An arginine on one strand of the target sits where all three binding loops of a nanobody meet. The target is a chalcone isomerase-like protein from Betaproteobacteria, and the nanobody is changed one or two residues at a time, with each candidate compared against the best design so far. All structures and binding effects here are model predictions, so experiments might tell a different story.

Target sequence: MFRPISQLSLMRLVFAWLMSSAVFATTYGIGDVRFEDSATVFGQKLILNGAAASNILSAKSTVVALYLSKKQNTQEGVANLAGAKRISLIALREISSKDLGNVLMDRIRQNATQDEINSNVLQIVQIGGIFGTVPRLKKDDVVHIDWNPAKKQTEFRLNDKLLGEQIQGESFFGMFTKVWLGPKVREKTRAGLLGQGDPLEVVAP

Starting nanobody: QVQLVESGGALVQPGGSLRLSCAASGFAVRGYSMRWYRQAPGKEREWVAGMSPNGGDTSYEDSVKGRFTISRDDARNTVYLQMNSLKPEDTAVYYCNVLTVQGYWGQGTQVTVSS

In silico complex, binder last:
């Protein structure tokens, strides 16, 4: 039987210890969007590689962030890096999910090699199905696109709820990064995600 | 560690008032968009109110406009939801949320509006 005083003392000591030993994580910003310097994805700690405003769907309608197990400054480095990977897409306004899915597929076709496209035909079509499961994204909605290296799967989540089925295949995620890192992407977007753009706003603790 | 701890939920009669608190640790609330959500039984979690990082812009879901007010106390690192003219439809678990890419939620506080 726990004594009331010892339970309260333990809870307060644990809470105080966590508060006093907690290091405020550095957070970066673009407008009102805030990016933690790390994330845990499939049990692996990832670090923020970079972030940028994106004009996917024309006007600056989204912000994108890239989380990796270690820093990479080229698309090839990102694609070849071992471990889990996360692309986070943050809606700055209401966005038709169908339109987003179509633009993602079009951007893959514009930026991926023909070999990549040929190897991923069914997977590219699956993007449309994934975004067909909801009618729209609202302002501040977050889509995580996660690479699971153990299962060789790419996973889409809207506000941490699984969106459609996982996309199977070892090469899909690397190809998908070309939506923001490919040769026809605006330099400011690509450089921002590769940690080579203008410094992100540091949000004071 | 980022933590959000809601408090202040209670049983209240229709027309009554409550103030909810969200104590934050691991970050300073003044630098982030802070939001309140609620979830009624059998319904999806819905956005209720939000405040911009500088505190100057607030916004509300239509059904609560004029009745609810979001505010914050930077010195206490706490966000509030003042709820006035409460209705049975406001019965829900209320959650505090900080808008970051990874996102953090509190465990919620129960508000029940009933005679």

Numbering runs sequentially along each chain rather than following an antibody scheme, and swapped residues always belong to the binder. The arginine is target Arg34. The binder's CDR3 runs along it and target Glu36, while CDR1 reaches target Thr27 and Asp140, and CDR2 lies by target Asp32.

The first candidate has proline in place of Val101 in CDR3. The valine forms a backbone-to-backbone hydrogen bond with target Arg34 and rests against target Phe35 and Ile90. Following this swap, the complex is predicted to be far less stable. No reliable binding pose emerges. Proline lacks an amide hydrogen and restricts the backbone, which probably disrupts the pairing with the target strand.

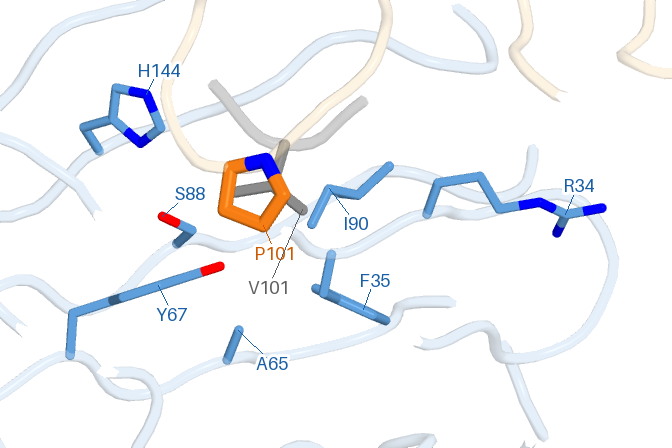
Proline in place of Val101 (old side chain gray, new one orange), with target residues including Arg34, Phe35 and Ile90 in blue. Throughout, dashed lines are the polar contacts of just the one model drawn; the description keeps to bonds found in a majority of the models.

Next comes leucine in place of Arg30, a CDR1 residue that only grazes target Pro205. The bottom line is that predicted binding is essentially unaffected, and the swap is not kept. Leucine finds no lasting contact, suggesting that this position contributes little.

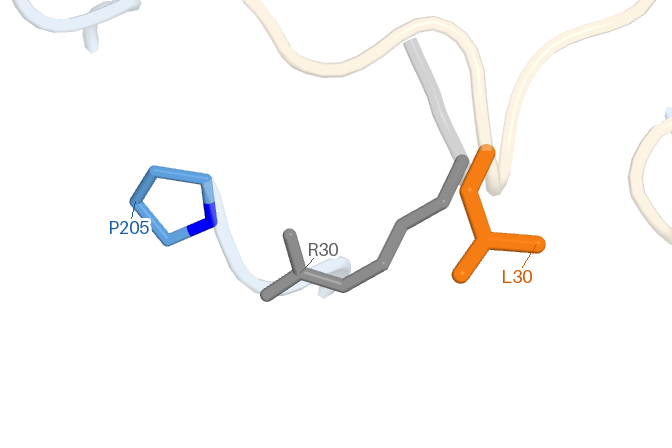
Leucine in place of Arg30, shown with target Pro205.

Also in CDR1, a candidate puts lysine in place of Ser33, which lightly brushes target Asp32. Judged against the best design so far, it confers improved predicted binding and is carried forward. The lysine lies against target Asp140 and forms a salt bridge with it. Reaching that carboxylate appears to outweigh the like charge of target Lys139 nearby.

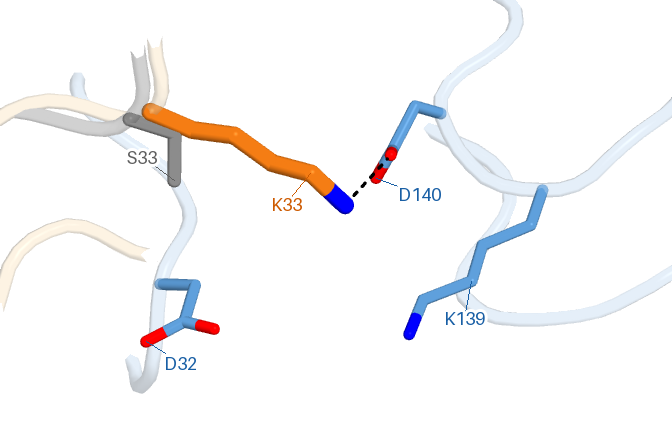
Lysine in place of Ser33, with target Asp32, Lys139 and Asp140.

Now consider leucine in place of Arg35. This arginine forms a salt bridge with target Asp140 in the starting design, but only skims it once Lys33 is present. The modelled complex is less stable after the swap, so arginine stays. Leucine skims the same residue, and the contacts alone do not explain the loss; positive charge near the aspartate may help even without close pairing.

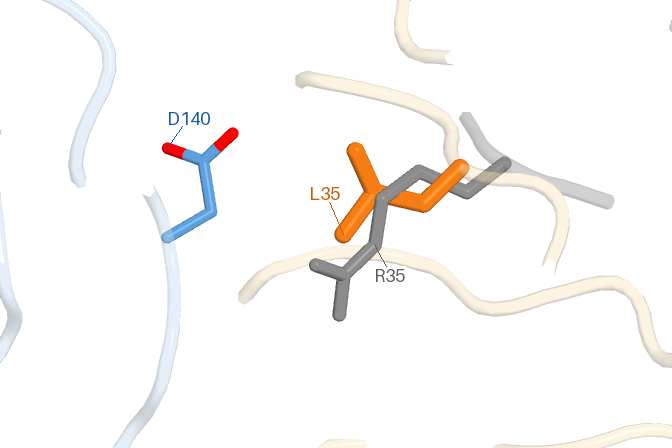
Leucine in place of Arg35, shown with target Asp140.

In CDR2, phenylalanine is tried in place of Ser52, which has marginal contact with target Asp32. The net result is poorer predicted binding, and serine remains. The ring hardly engages target Asp32 or Lys139, while binder Pro53 loses its packing against target Asp32 and Arg34. The added bulk may displace its neighbor without offering anything in return.

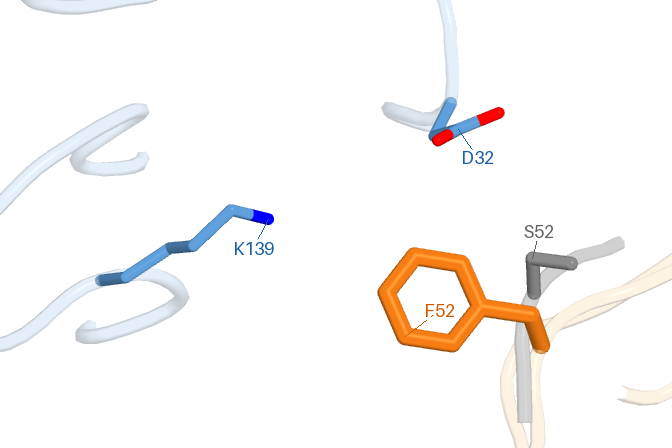
Phenylalanine in place of Ser52, with target Asp32 and Lys139.

Another candidate has aspartate in place of Gly103, a CDR3 residue just touching target Glu36. Against the best design so far, it confers greatly diminished predicted binding and is dropped. The aspartate sits against target Asp160, and binder Gln102 loses its hydrogen bonds to target Glu36 and Arg86 while gaining one to the backbone of target Ser38. Charge repulsion and the loss of glycine's flexibility are both plausible causes.

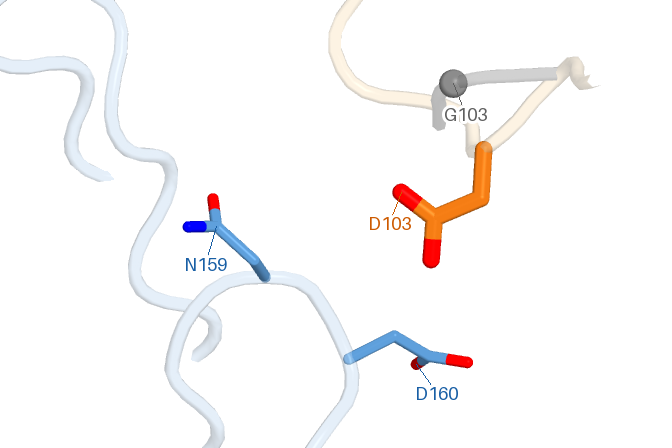
Aspartate in place of Gly103, with target Asn159 and Asp160.

Two swaps then come together: arginine in place of Ser52, at the edge of target Asp32, and aspartate in place of Leu99, which leans on target Asp140 from CDR3. With both, the complex is computed to be much less stable, and neither is kept. Arg52 forms a salt bridge with target Asp32 but comes near target Lys139, while Asp99 brings negative charge close to target Asp140. Either repulsion could contribute, and a new salt bridge clearly does not guarantee a gain.

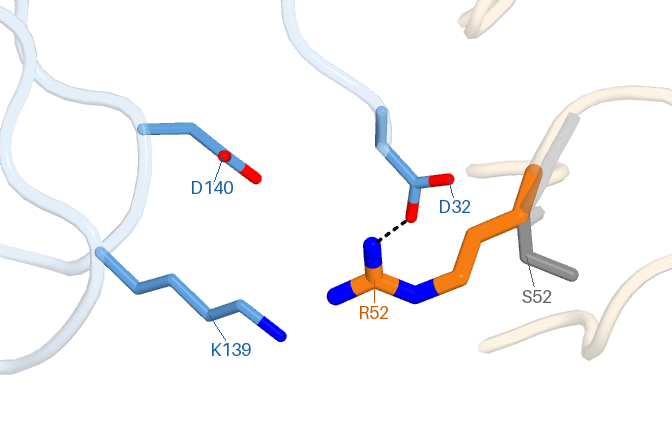
Arginine in place of Ser52, with target Asp32, Lys139 and Asp140.

The next swap is asparagine in place of Gln102 in CDR3. The glutamine contacts target Glu36 and Ala39, hydrogen bonding to Glu36 through its backbone and also to target Arg86. The upshot is improved predicted binding, and this becomes the best design so far. Asparagine gives up target Arg86 but keeps the backbone bond, adding hydrogen bonds to target Glu36 and the backbone of target Ser38. The shorter amide seems better placed for these close partners.

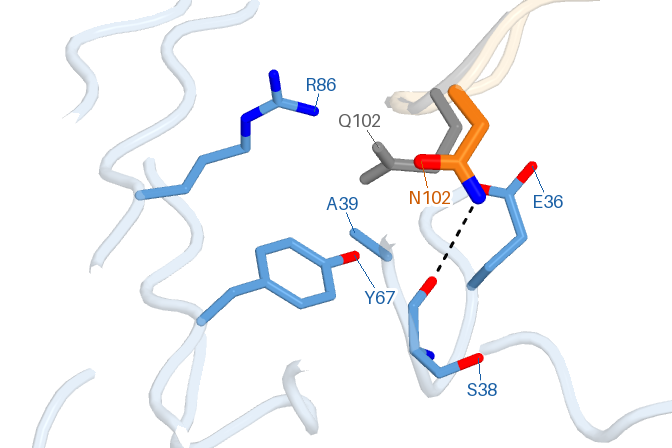
Asparagine in place of Gln102, with target Glu36, Ser38, Ala39 and Arg86.

A further candidate combines histidine in place of Leu99 with methionine in place of Thr100. The leucine rests on target Asp140, while the threonine touches target Arg34 and hydrogen bonds to target Glu36. Compared with the best design so far, the pair greatly diminishes predicted binding and is set aside. His99 bonds to the backbone of target Asp140, but Met100 loses both the Glu36 bond and the Arg34 contact. The pose shifts, loosening binder Val101 and Asn102. The missing hydroxyl may matter, though the two swaps cannot be separated.

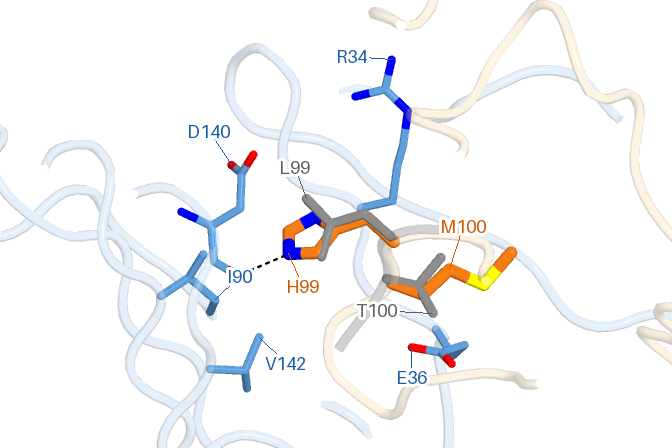
Histidine in place of Leu99 and methionine in place of Thr100, with target Arg34, Glu36, Ile90 and Asp140.

At the end of CDR3, asparagine goes in place of Tyr104, which by now only grazes target Glu36. The predicted complex is less stable afterward, so tyrosine is retained. Asparagine makes no consistent target contact. So little is lost at the interface that the reason is unclear, though the ring may support the loop's shape.

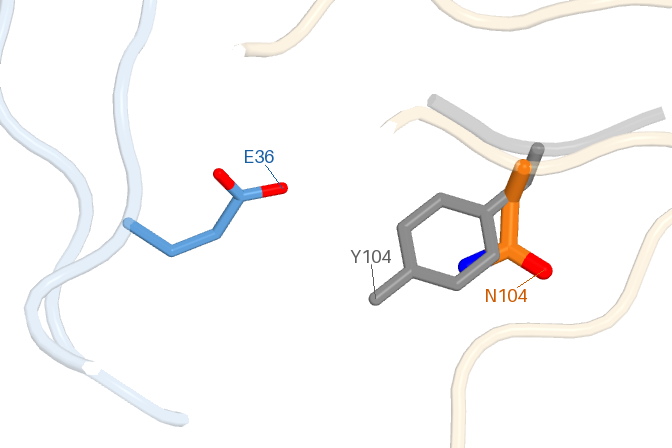
Asparagine in place of Tyr104, shown with target Glu36.

Back in CDR1, threonine in place of Ala28 is paired with serine in place of Lys33. The alanine brushes target Pro205, and the lysine holds the salt bridge to target Asp140. On balance, predicted binding is poorer, and both swaps are discarded. Thr28 touches as lightly as alanine does, while Ser33 gives up the bridge. That loss is the likelier cause, since it undoes the earlier single swap.

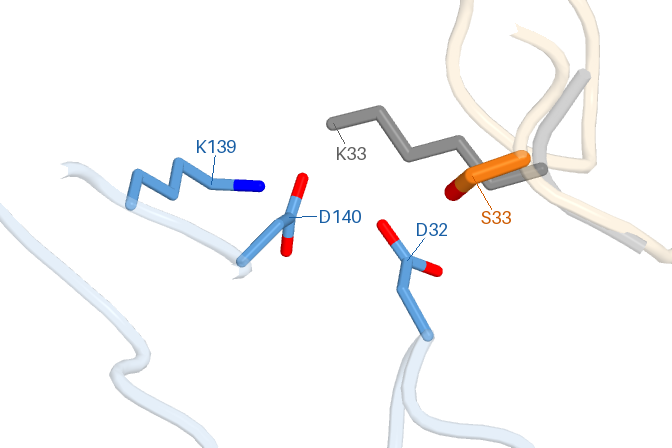
Serine in place of Lys33, with target Asp32, Lys139 and Asp140.

The following candidate has glutamate in place of Thr100 and tyrosine in place of Asn102, both of which hydrogen bond to target Glu36. Measured against the best design so far, it confers much weaker predicted binding and is not adopted. It has no dependable pose, so no new contacts can be read. An acid beside target Glu36 and a large ring replacing a compact amide could each be responsible.

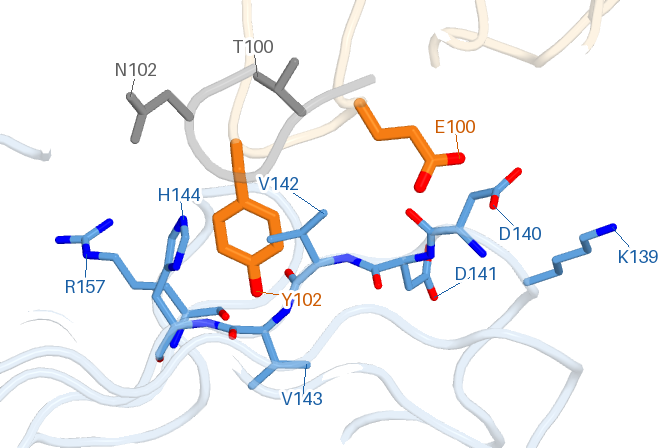
Tyrosine in place of Asn102 and glutamate in place of Thr100, laid onto the earlier design's pose, with target residues including Asp140, Val142 and His144.

Threonine is then tried in place of Gly26, a CDR1 residue in faint contact with target Phe24. The modelled complex is about equally stable, and glycine stays. Threonine has no persistent target contact, as fits a position on the fringe of the site.

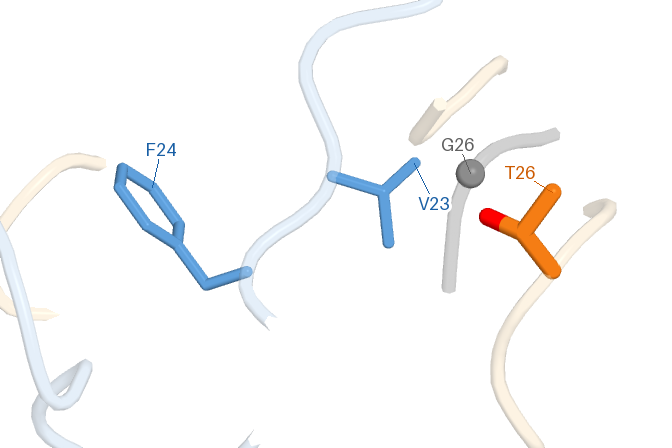
Threonine in place of Gly26, with target Val23 and Phe24.

Further along CDR1 comes tryptophan in place of Tyr32. The tyrosine hydrogen bonds to target Thr27 and nestles against target Thr27, Arg34 and Val203. The verdict is poorer predicted binding, so tyrosine remains. Tryptophan still meets target Thr27 and Arg34 but loses the hydrogen bond and the Val203 contact. Despite new contacts elsewhere, the site appears to prefer tyrosine's shape and hydroxyl.

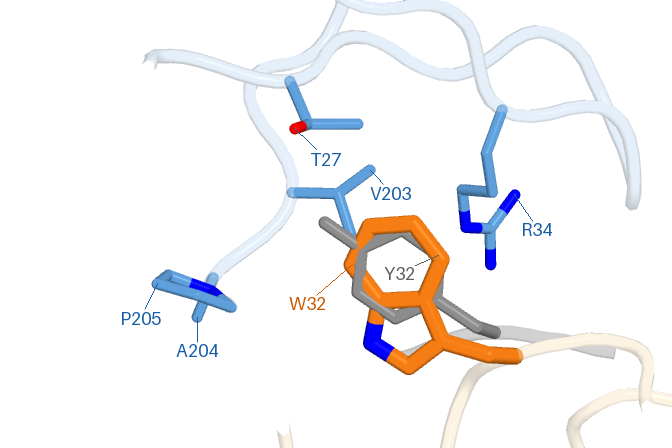
Tryptophan in place of Tyr32, with target Thr27, Arg34 and Val203.

Another pair puts valine in place of Pro53 and aspartate in place of Val101. The proline lies against target Asp32 and Arg34, and Val101 sits among target Phe35, Tyr67, Ser88 and Ile90. Relative to the best design so far, predicted binding is sharply diminished, and the pair is rejected. No trustworthy pose results. Burying a carboxylate in a largely nonpolar pocket is probably costly, although losing the proline may also hurt.

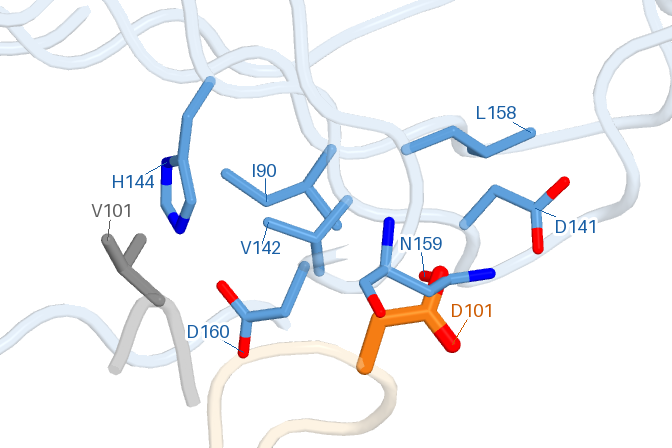
Aspartate in place of Val101, laid onto the earlier design's pose, with target residues including Ile90, Val142 and His144.

Next is glutamate in place of Asn102, whose hydrogen bonds go to target Glu36 and the backbone of target Ser38. After this swap the complex is expected to be less stable, and asparagine is kept. Glutamate preserves the backbone bond to target Glu36 but loses the others. Unlike an amide, its carboxylate cannot donate hydrogen bonds, which likely makes it a poor partner for another acid.

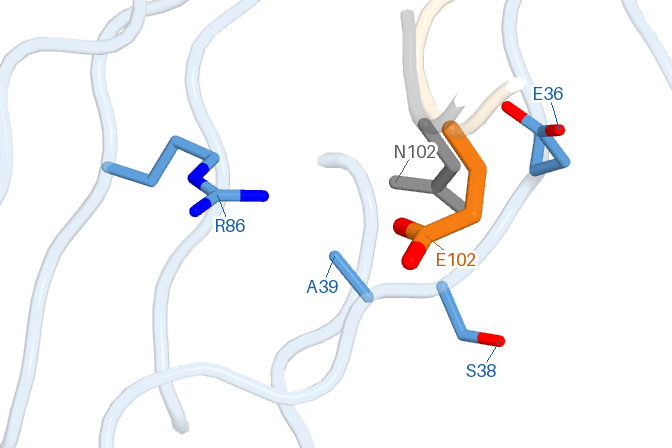
Glutamate in place of Asn102, with target Glu36, Ser38, Ala39 and Arg86.

A candidate then joins arginine in place of Gly55 with leucine in place of Val101. The glycine, in CDR2, has no regular target contact, while the valine occupies the pocket by target Phe35 and Ile90. Taken together, they improve predicted binding, and both are carried forward. Arg55 forms a salt bridge with target Asp32. Leu101 keeps the backbone bonds to target Arg34 and His144 and the pocket contacts except target Tyr67, and binder Leu99 now reaches target Ile90. Either swap, or both, may account for the gain.

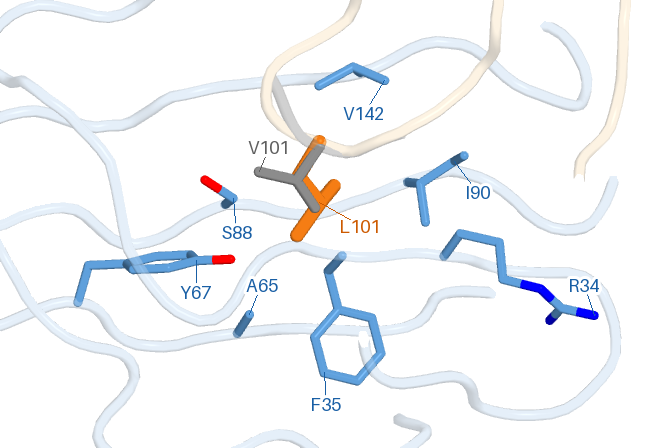
Leucine in place of Val101, with target Arg34, Phe35, Tyr67, Ser88 and Ile90.

Tyrosine is then put in place of Leu101, which contacts target Phe35, Ser88 and Ile90. Set against the best design so far, it confers diminished predicted binding, so leucine stays. The tyrosine keeps those contacts, extends to target Val33, Ala65 and Leu89, and hydrogen bonds to the backbone of target Val63. The contacts do not explain the decline, but the ring may crowd the pocket.

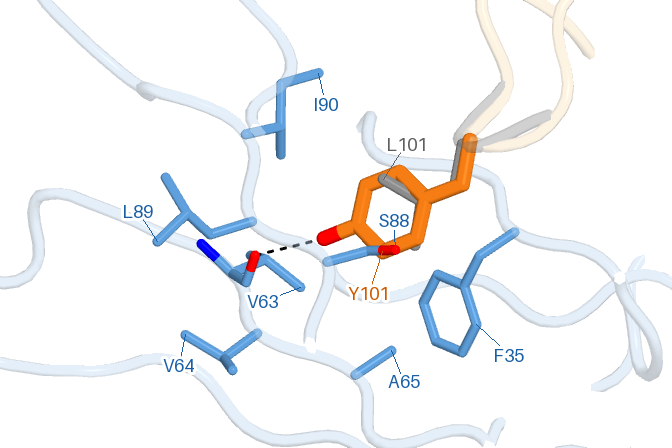
Tyrosine in place of Leu101, with target Phe35, Val63, Ala65, Leu89 and Ile90.

The best design overall carries Lys33, Arg55, Leu101 and Asn102. It is predicted to bind far better than the starting nanobody, with a confidently modelled interface that also includes a salt bridge from framework Glu44 to target Lys161.

Final nanobody: QVQLVESGGALVQPGGSLRLSCAASGFAVRGYKMRWYRQAPGKEREWVAGMSPNRGDTSYEDSVKGRFTISRDDARNTVYLQMNSLKPEDTAVYYCNVLTLNGYWGQGTQVTVSS

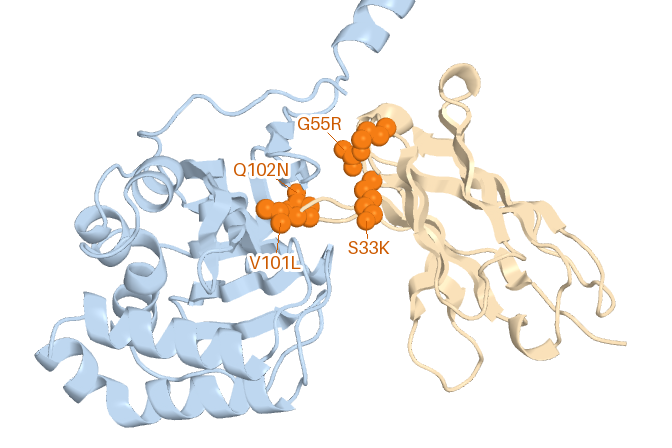
The final complex, with the target in pale blue, the binder in pale orange and side chains that differ from the start as orange spheres.

For this target, the predictions favor a CDR3 that pairs its backbone with target Arg34 and places a medium aliphatic side chain at binder position 101, against target Phe35 and Ile90. Proline and tyrosine are disfavored there, and probably aspartate too. On either side, they favor compact polar residues, Thr100 and Asn102, that hydrogen bond to target Glu36. They also favor positive charge reaching target Asp140 from binder position 33, and possibly target Asp32 from position 55. Binder Tyr32 is worth keeping for its fit against target Thr27, Arg34 and Val203, as are Arg35 and Tyr104 despite their light contacts, while positions 26 and 30 tolerate the swaps tried. The things to avoid, by these predictions, are bulk at binder position 52 and acidic CDR3 side chains near target Glu36, Asp140 or Asp160.